Stepwise substitution of a minibinder against a NifU N-terminal domain protein

The target was the NIF system FeS cluster assembly NifU N-terminal domain-containing protein.

Target sequence: MDDLYREYILDHYKHPRNFGELETRDAEFSDTNPLCGDELSVHLRLDGDRVSDVRFHGQGCAISQATASIISDELKGKTVAEIAGLGRRFVADELGIELSPTRLKCGLLSLKIVQGALLGTDEWPGGTPEADPRPEEVAHLKDEI

Starting minibinder sequence: MSKIEKNLYALAEKYKDKDPDFAKSLLREIEKIESMSPRDRKKRERLARKFLKYKGYYKYAQQ

All structures described here, and all gains, losses and neutral outcomes, were computed rather than measured.

Step 1 made two substitutions in the starting binder, R to K at position 46 and L to V at position 47, and the predicted consequence for complex formation was a loss. In the binder's third helix, R46 had formed salt bridges with target E74 and E94, while L47 had rested against target Y5 and Y8. The variant could not be placed reliably on the target, and neither substitution could be blamed individually. The starting design remained the current lead.

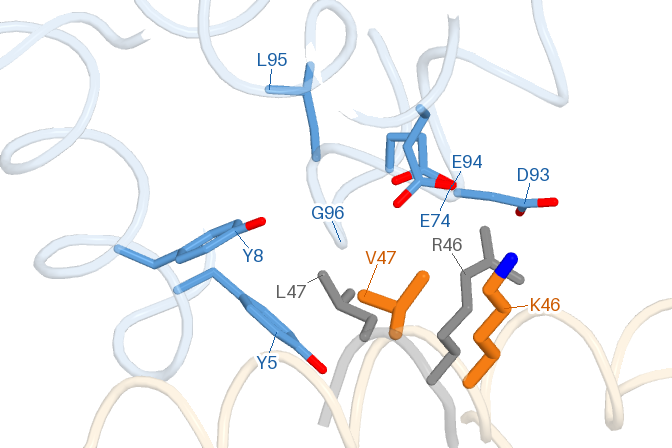
R to K at position 46 and L to V at position 47, with old side chains in gray, new ones in orange, and target residues including Y5, Y8, E74 and E94 in blue. Dashes in these pictures mark polar contacts in a single prediction; the text goes by what most predictions agree on, which may be fewer bonds.

Step 2 assessed K to N at position 50, and predicted binding was weaker than that of the current lead. Binder K50, one helical turn from R46, had paired with the same target glutamates, E74 and E94. No dependable model of the new complex emerged, but the shorter, uncharged asparagine could not have supplied those salt bridges, which probably explained the loss.

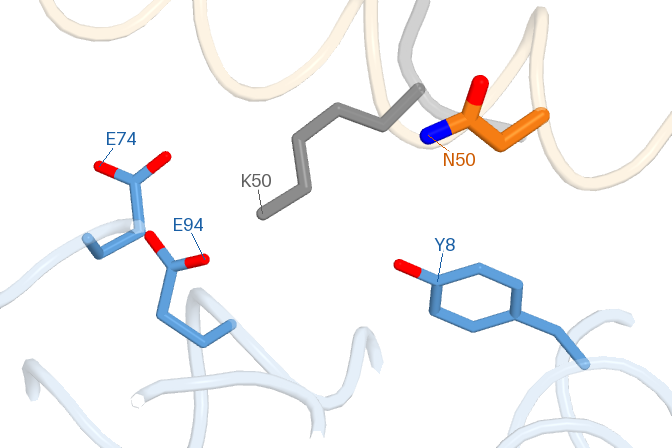
K to N at position 50, with target Y8, E74 and E94.

In step 3, adding D to L at position 40 and Y to I at position 54 was expected to make binding weaker. Both sites lay in the third helix, where D40 had no consistent partner and Y54 had lain against target E7, Y8 and D11. Isoleucine, which branches close to the backbone, may have followed that surface poorly. However, the variant's placement was uncertain, and position 40 could also have been responsible.

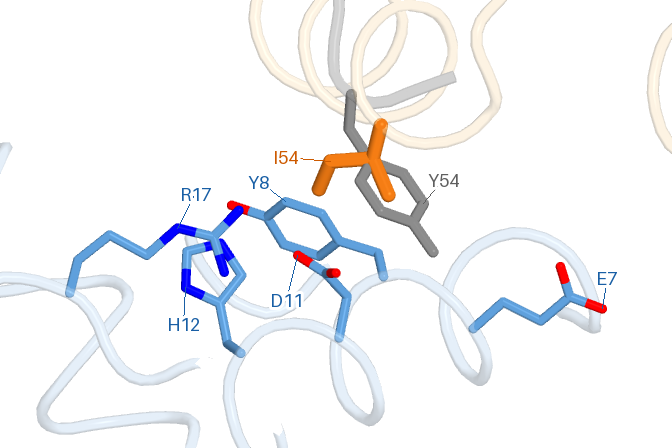
Y to I at position 54, with target E7, Y8, D11, H12 and R17.

For step 4, Y to K at position 15 with F to I at position 51, predicted binding was steady. Position 15, in the first helix, made no lasting target contact with either side chain. Binder F51 had touched target L4 and Y5, and I51 reached Y8 as well. Binder R44 also gained a hydrogen bond to target Y5, and binder K55 met target L4. An aromatic ring thus seemed dispensable at position 51, but the added contacts brought no clear benefit and the pair was not retained.

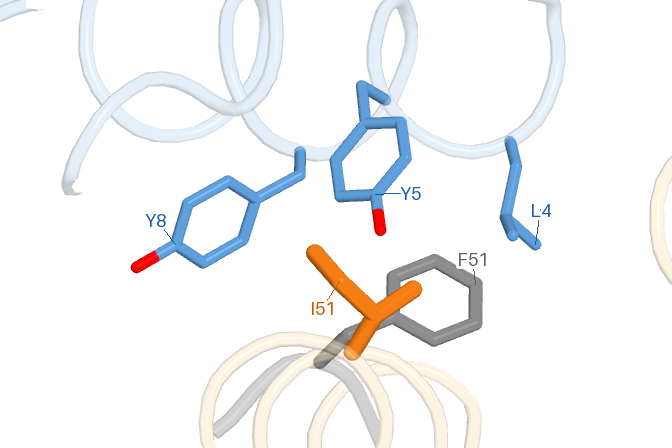
F to I at position 51, with target L4, Y5 and Y8.

In step 5, the effect of D to M at position 40 was to reduce predicted binding. Binder D40 had made no stable contact and the variant gave no trustworthy arrangement, so contacts did not explain the result. Aspartate may have stabilized the beginning of the third helix or complemented the charge of nearby target R89.

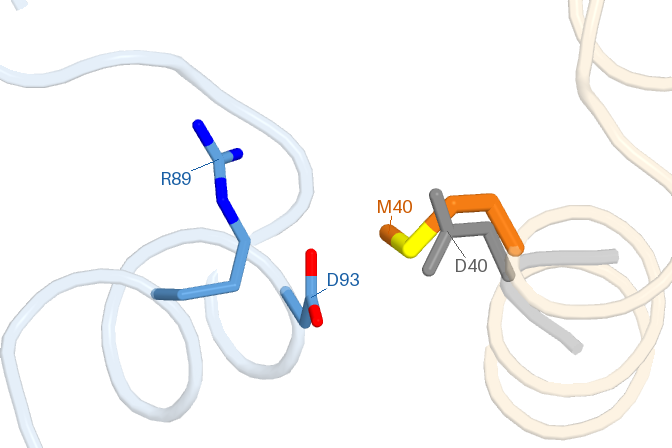
D to M at position 40, with target R89 and D93.

Step 6 introduced K to V at position 50, and the computed consequence for complex formation was a loss. The new binding geometry was unresolved, but valine could not replace the lysine's salt bridges to target E74 and E94. With both a polar and a hydrophobic replacement faring worse, the likeliest common cause was removal of a long, positively charged side chain from this acidic patch.

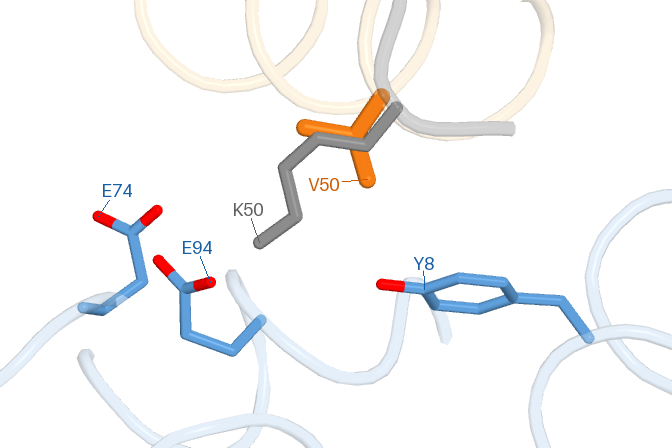
K to V at position 50, with target Y8, E74 and E94.

Step 7 examined F to D at position 22, and modelled binding was weaker than that of the current lead. Binder F22, in the second helix, had packed against target L4. The variant had no well-defined position on the target. A carboxylate would be a poor partner for leucine, and losing the ring may also have disturbed packing among the binder's own helices.

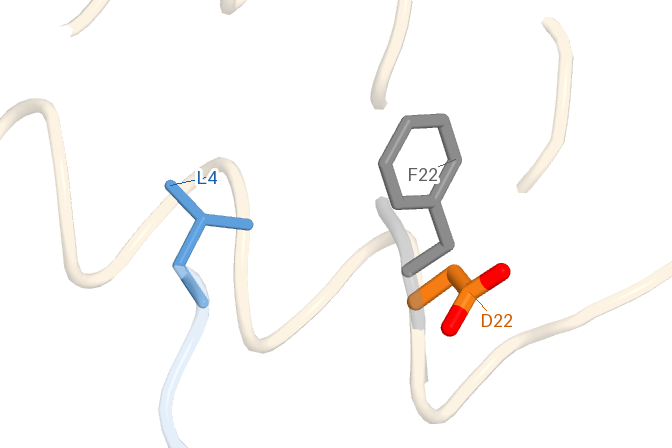
F to D at position 22, with target L4.

In step 8, introducing L to A at position 47 was expected to make binding far weaker. Binder L47 had contacted the rings of target Y5 and Y8. Although no reliable complex was obtained, the size of the loss suggested that alanine's single methyl group offered too little hydrophobic surface to these tyrosines. The starting design was still the current lead.

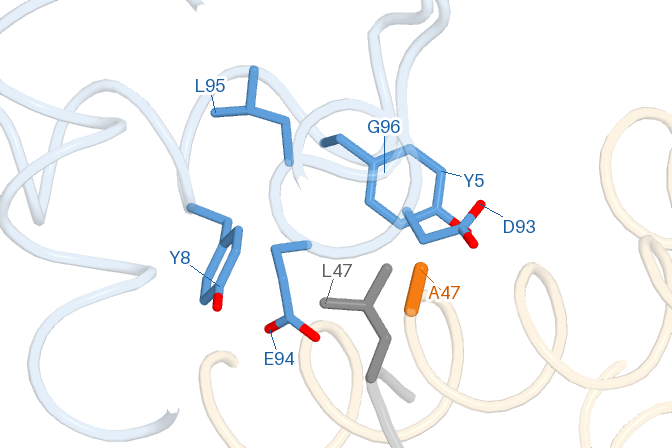
L to A at position 47, with target Y5, Y8 and D93 through G96.

For step 9, Y to M at position 54, predicted binding was much higher. Binder Y54 had contacted target E7, Y8 and D11, whereas M54 kept only Y8 and D11, so the contacts alone did not account for the gain. A flexible, unbranched methionine may have fitted this face of the target helix more easily than a bulky ring. The variant became the current lead, and M54 was carried forward.

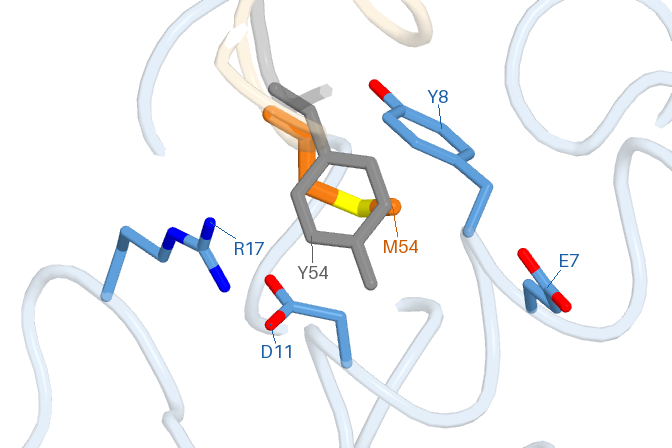
Y to M at position 54, with target E7, Y8, D11 and R17.

In step 10, S to D at position 25 left predicted binding essentially as it was. Serine and aspartate at this second-helix site both touched target L4, and the added charge found no salt-bridge partner. The contact apparently did not depend on serine, and the substitution was not kept.

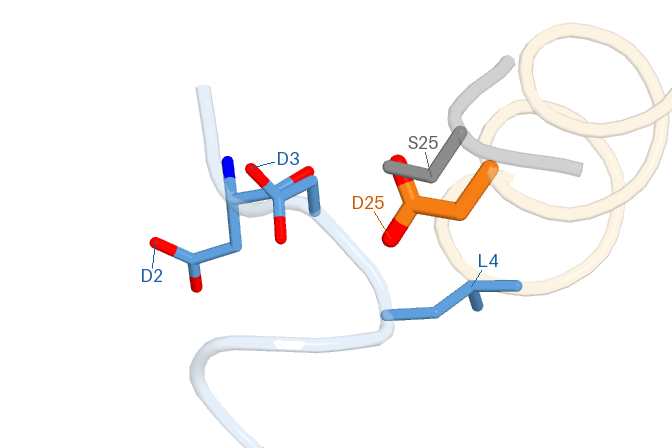
S to D at position 25, with target D2, D3 and L4.

Step 11 made the substitution A to F at position 48, and the predicted consequence was a loss of binding. Binder A48 had taken part in a backbone hydrogen bond with target Y5. F48 instead leaned on target L4, while binder M54 gained contact with target E7. In this setting, next to binder F51, a second large ring may have shifted the packing enough to outweigh the new contacts. The current lead kept its alanine.

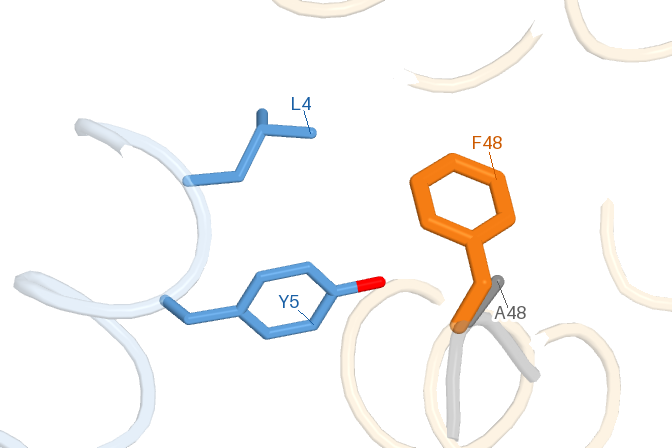
A to F at position 48, with target L4 and Y5.

Step 12 assessed L to V at position 47 together with F to I at position 51, and predicted binding was stronger than that of the current lead. Binder V47 kept the contact with target Y8 but gave up Y5, while I51 covered target L4, Y5 and Y8, as F51 had in this background. Binder R44 gained a hydrogen bond to target Y5, binder M54 reached target E7, and binder E29 lost contact with target L4.

The two smaller hydrophobic side chains may have let the third helix settle more favorably. Neither could be credited alone, since each had appeared earlier only with a different companion substitution and without M54. Both were carried forward in the new current lead.

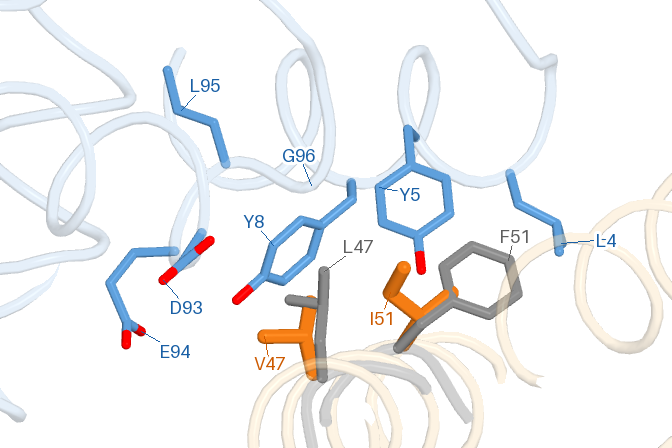
L to V at position 47 and F to I at position 51, with target L4, Y5, Y8 and D93 through G96.

In step 13, introducing I to L at position 51 was expected to make binding weaker. Leucine still contacted target L4, Y5 and Y8, but neighboring interactions disappeared: binder R44 lost its hydrogen bond to target Y5, binder V47 left target Y8, and binder M54 left target E7. Because the two side chains are isomers, the result suggested that shape at this site helped seat the rest of the helix. I51 was retained.

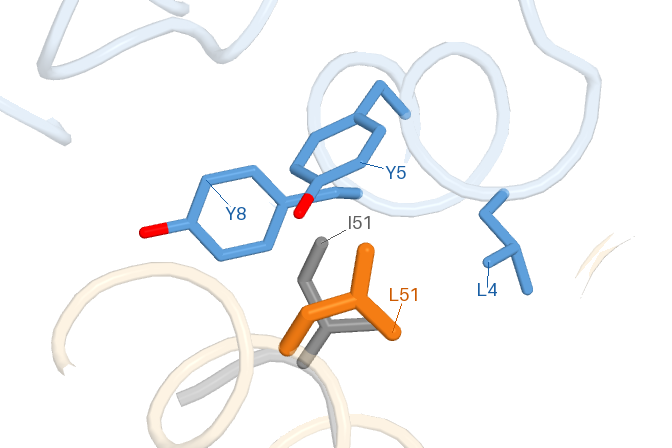
I to L at position 51, with target L4, Y5 and Y8.

For step 14, Y to A at position 58, computed binding held steady. This binder loop position had no persistent target contact before or after, which was consistent with its tolerating the removal of a whole ring. Binder K55 gained contact with target L4 to no evident advantage, and the current lead was unchanged.

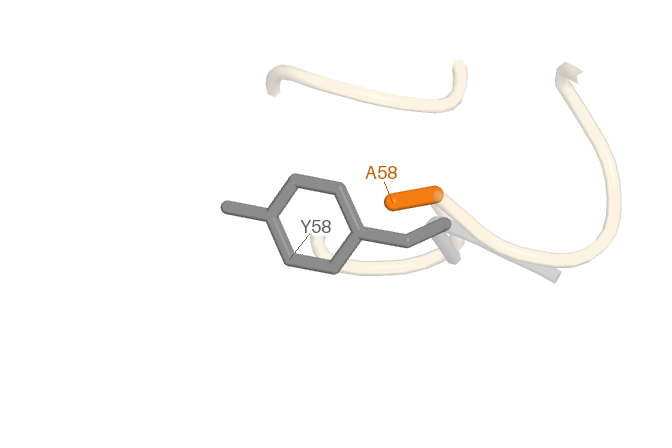
Y to A at position 58, with no target residue close enough to be drawn.

In step 15, R to D at position 39 left modelled binding about where it had been. Neither residue engaged the target consistently. Nearby, binder D40 gained a salt bridge with target R89, while binder K43 came close to that same positive charge. The attraction and repulsion may have offset each other, and the substitution was not adopted.

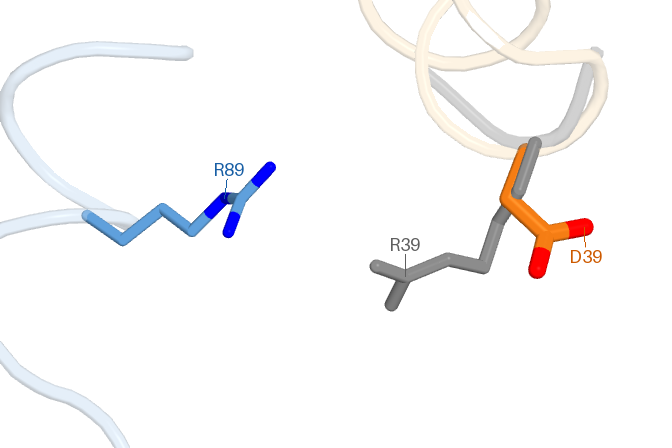
R to D at position 39, with target R89.

Step 16 combined E to D at position 29 with K to E at position 43, and the predicted consequence for complex formation was a large loss. Binder E29 had both hydrogen-bonded to and packed against target Y5, and binder K43 had formed a salt bridge with target D93. Aspartate may have been too short to reach the tyrosine, while glutamate would have turned attraction to D93 into repulsion. The variant could not be positioned with confidence, and the two effects were not separated.

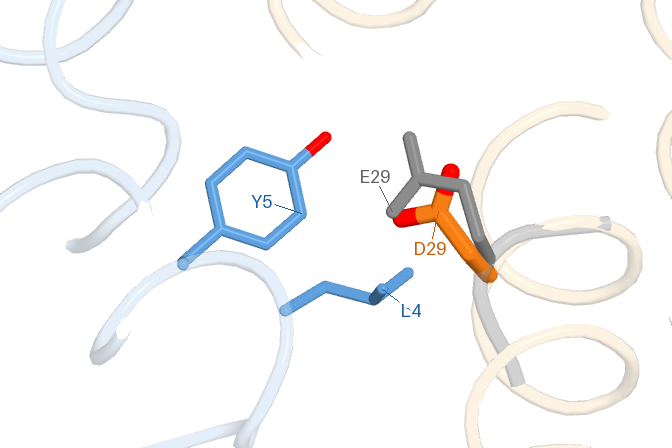
E to D at position 29, with the variant laid onto the earlier design's pose beside target L4 and Y5.

Step 17 examined K to R at position 6 with S to D at position 25, and predicted binding was on par with that of the current lead. Position 6, in the first helix, had no regular target partner in either form. Binder D25 kept the contact with target L4 but lay near the acidic target residues D2 and D3. Target D2 also lost its salt bridge with binder R28 and came near binder E29. A new bridge between binder D40 and target R89 may have compensated. Neither substitution was kept.

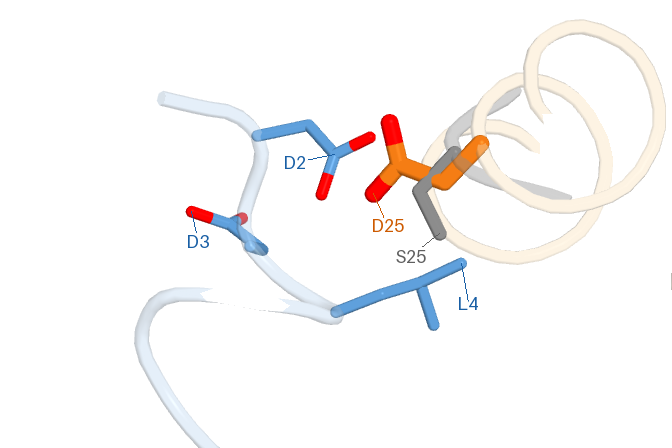
S to D at position 25, with target D2, D3 and L4.

In step 18, adding S to D at position 25 and A to F at position 48 was expected to make little difference to binding. Binder D25 again touched target L4 near the like charges of D2 and D3. Binder A48 had only grazed target Y5, whereas F48 lay against both L4 and Y5. Binder V47 gained contact with target E94, and target L4 met binder K55 but lost binder L26. The smaller residues at positions 47 and 51 may have left more room for phenylalanine than in step 11, although D25 could also have contributed. The pair was not retained.

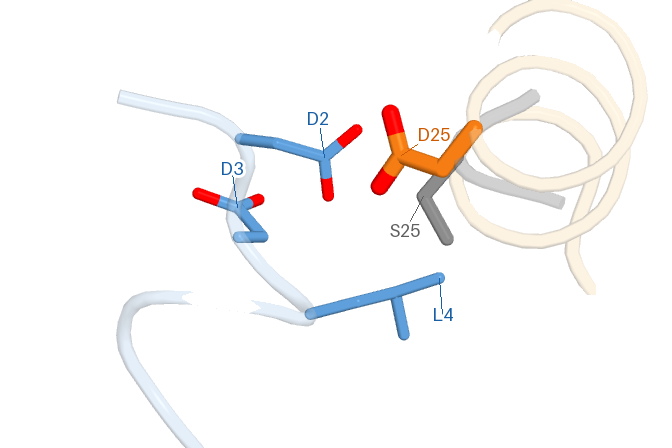
S to D at position 25, shown beside target D2, D3 and L4.

The best design overall was the one from step 12, carrying L to V at position 47, F to I at position 51 and Y to M at position 54. It was predicted to bind far better than the starting design, and its interface was modelled with confidence.

Final minibinder sequence: MSKIEKNLYALAEKYKDKDPDFAKSLLREIEKIESMSPRDRKKRERVARKILKMKGYYKYAQQ

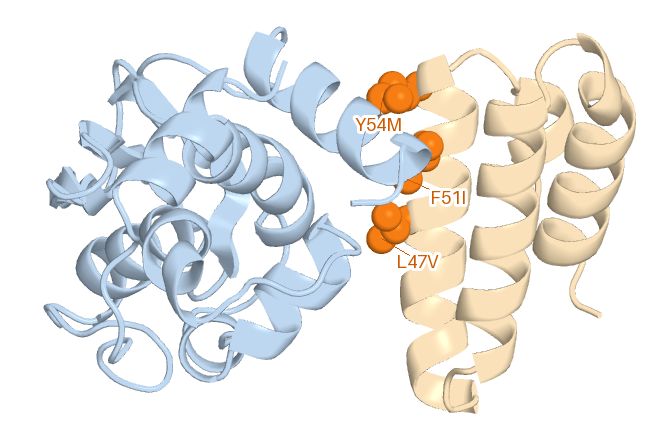
The whole final complex, with the target in pale blue, the binder in pale orange, and side chains that differ from the start as orange spheres.

Taken together, the predictions favored a binder that covered target L4, Y5 and Y8 with medium-sized hydrophobic side chains along one face of its third helix. Methionine at position 54, against target E7, Y8 and D11, gave the only gain traceable to a single substitution, and valine at 47 with isoleucine at 51 added to it as a pair. From the second helix, binder F22, S25 and L26 gathered around target L4, while binder E29 and the third helix's R44 hydrogen-bonded to target Y5. Around this center, the favored design met acidic target residues with long, positively charged side chains: binder R46 paired with target E74 and E94, K50 with E74, K43 with D93, K55 with E7, and R28 with D2.

The predictions disfavored removing the charge at binder position 50, shrinking position 47 to alanine, placing aspartate at 22 or methionine at 40, and exchanging isoleucine for leucine at 51. Shortening binder E29 while reversing the charge of K43 was especially costly. Phenylalanine at 48 was harmful or neutral depending on its setting, and variants with substitutions at 6, 15, 25, 39 and 58 were tolerated without any predicted gain in binding.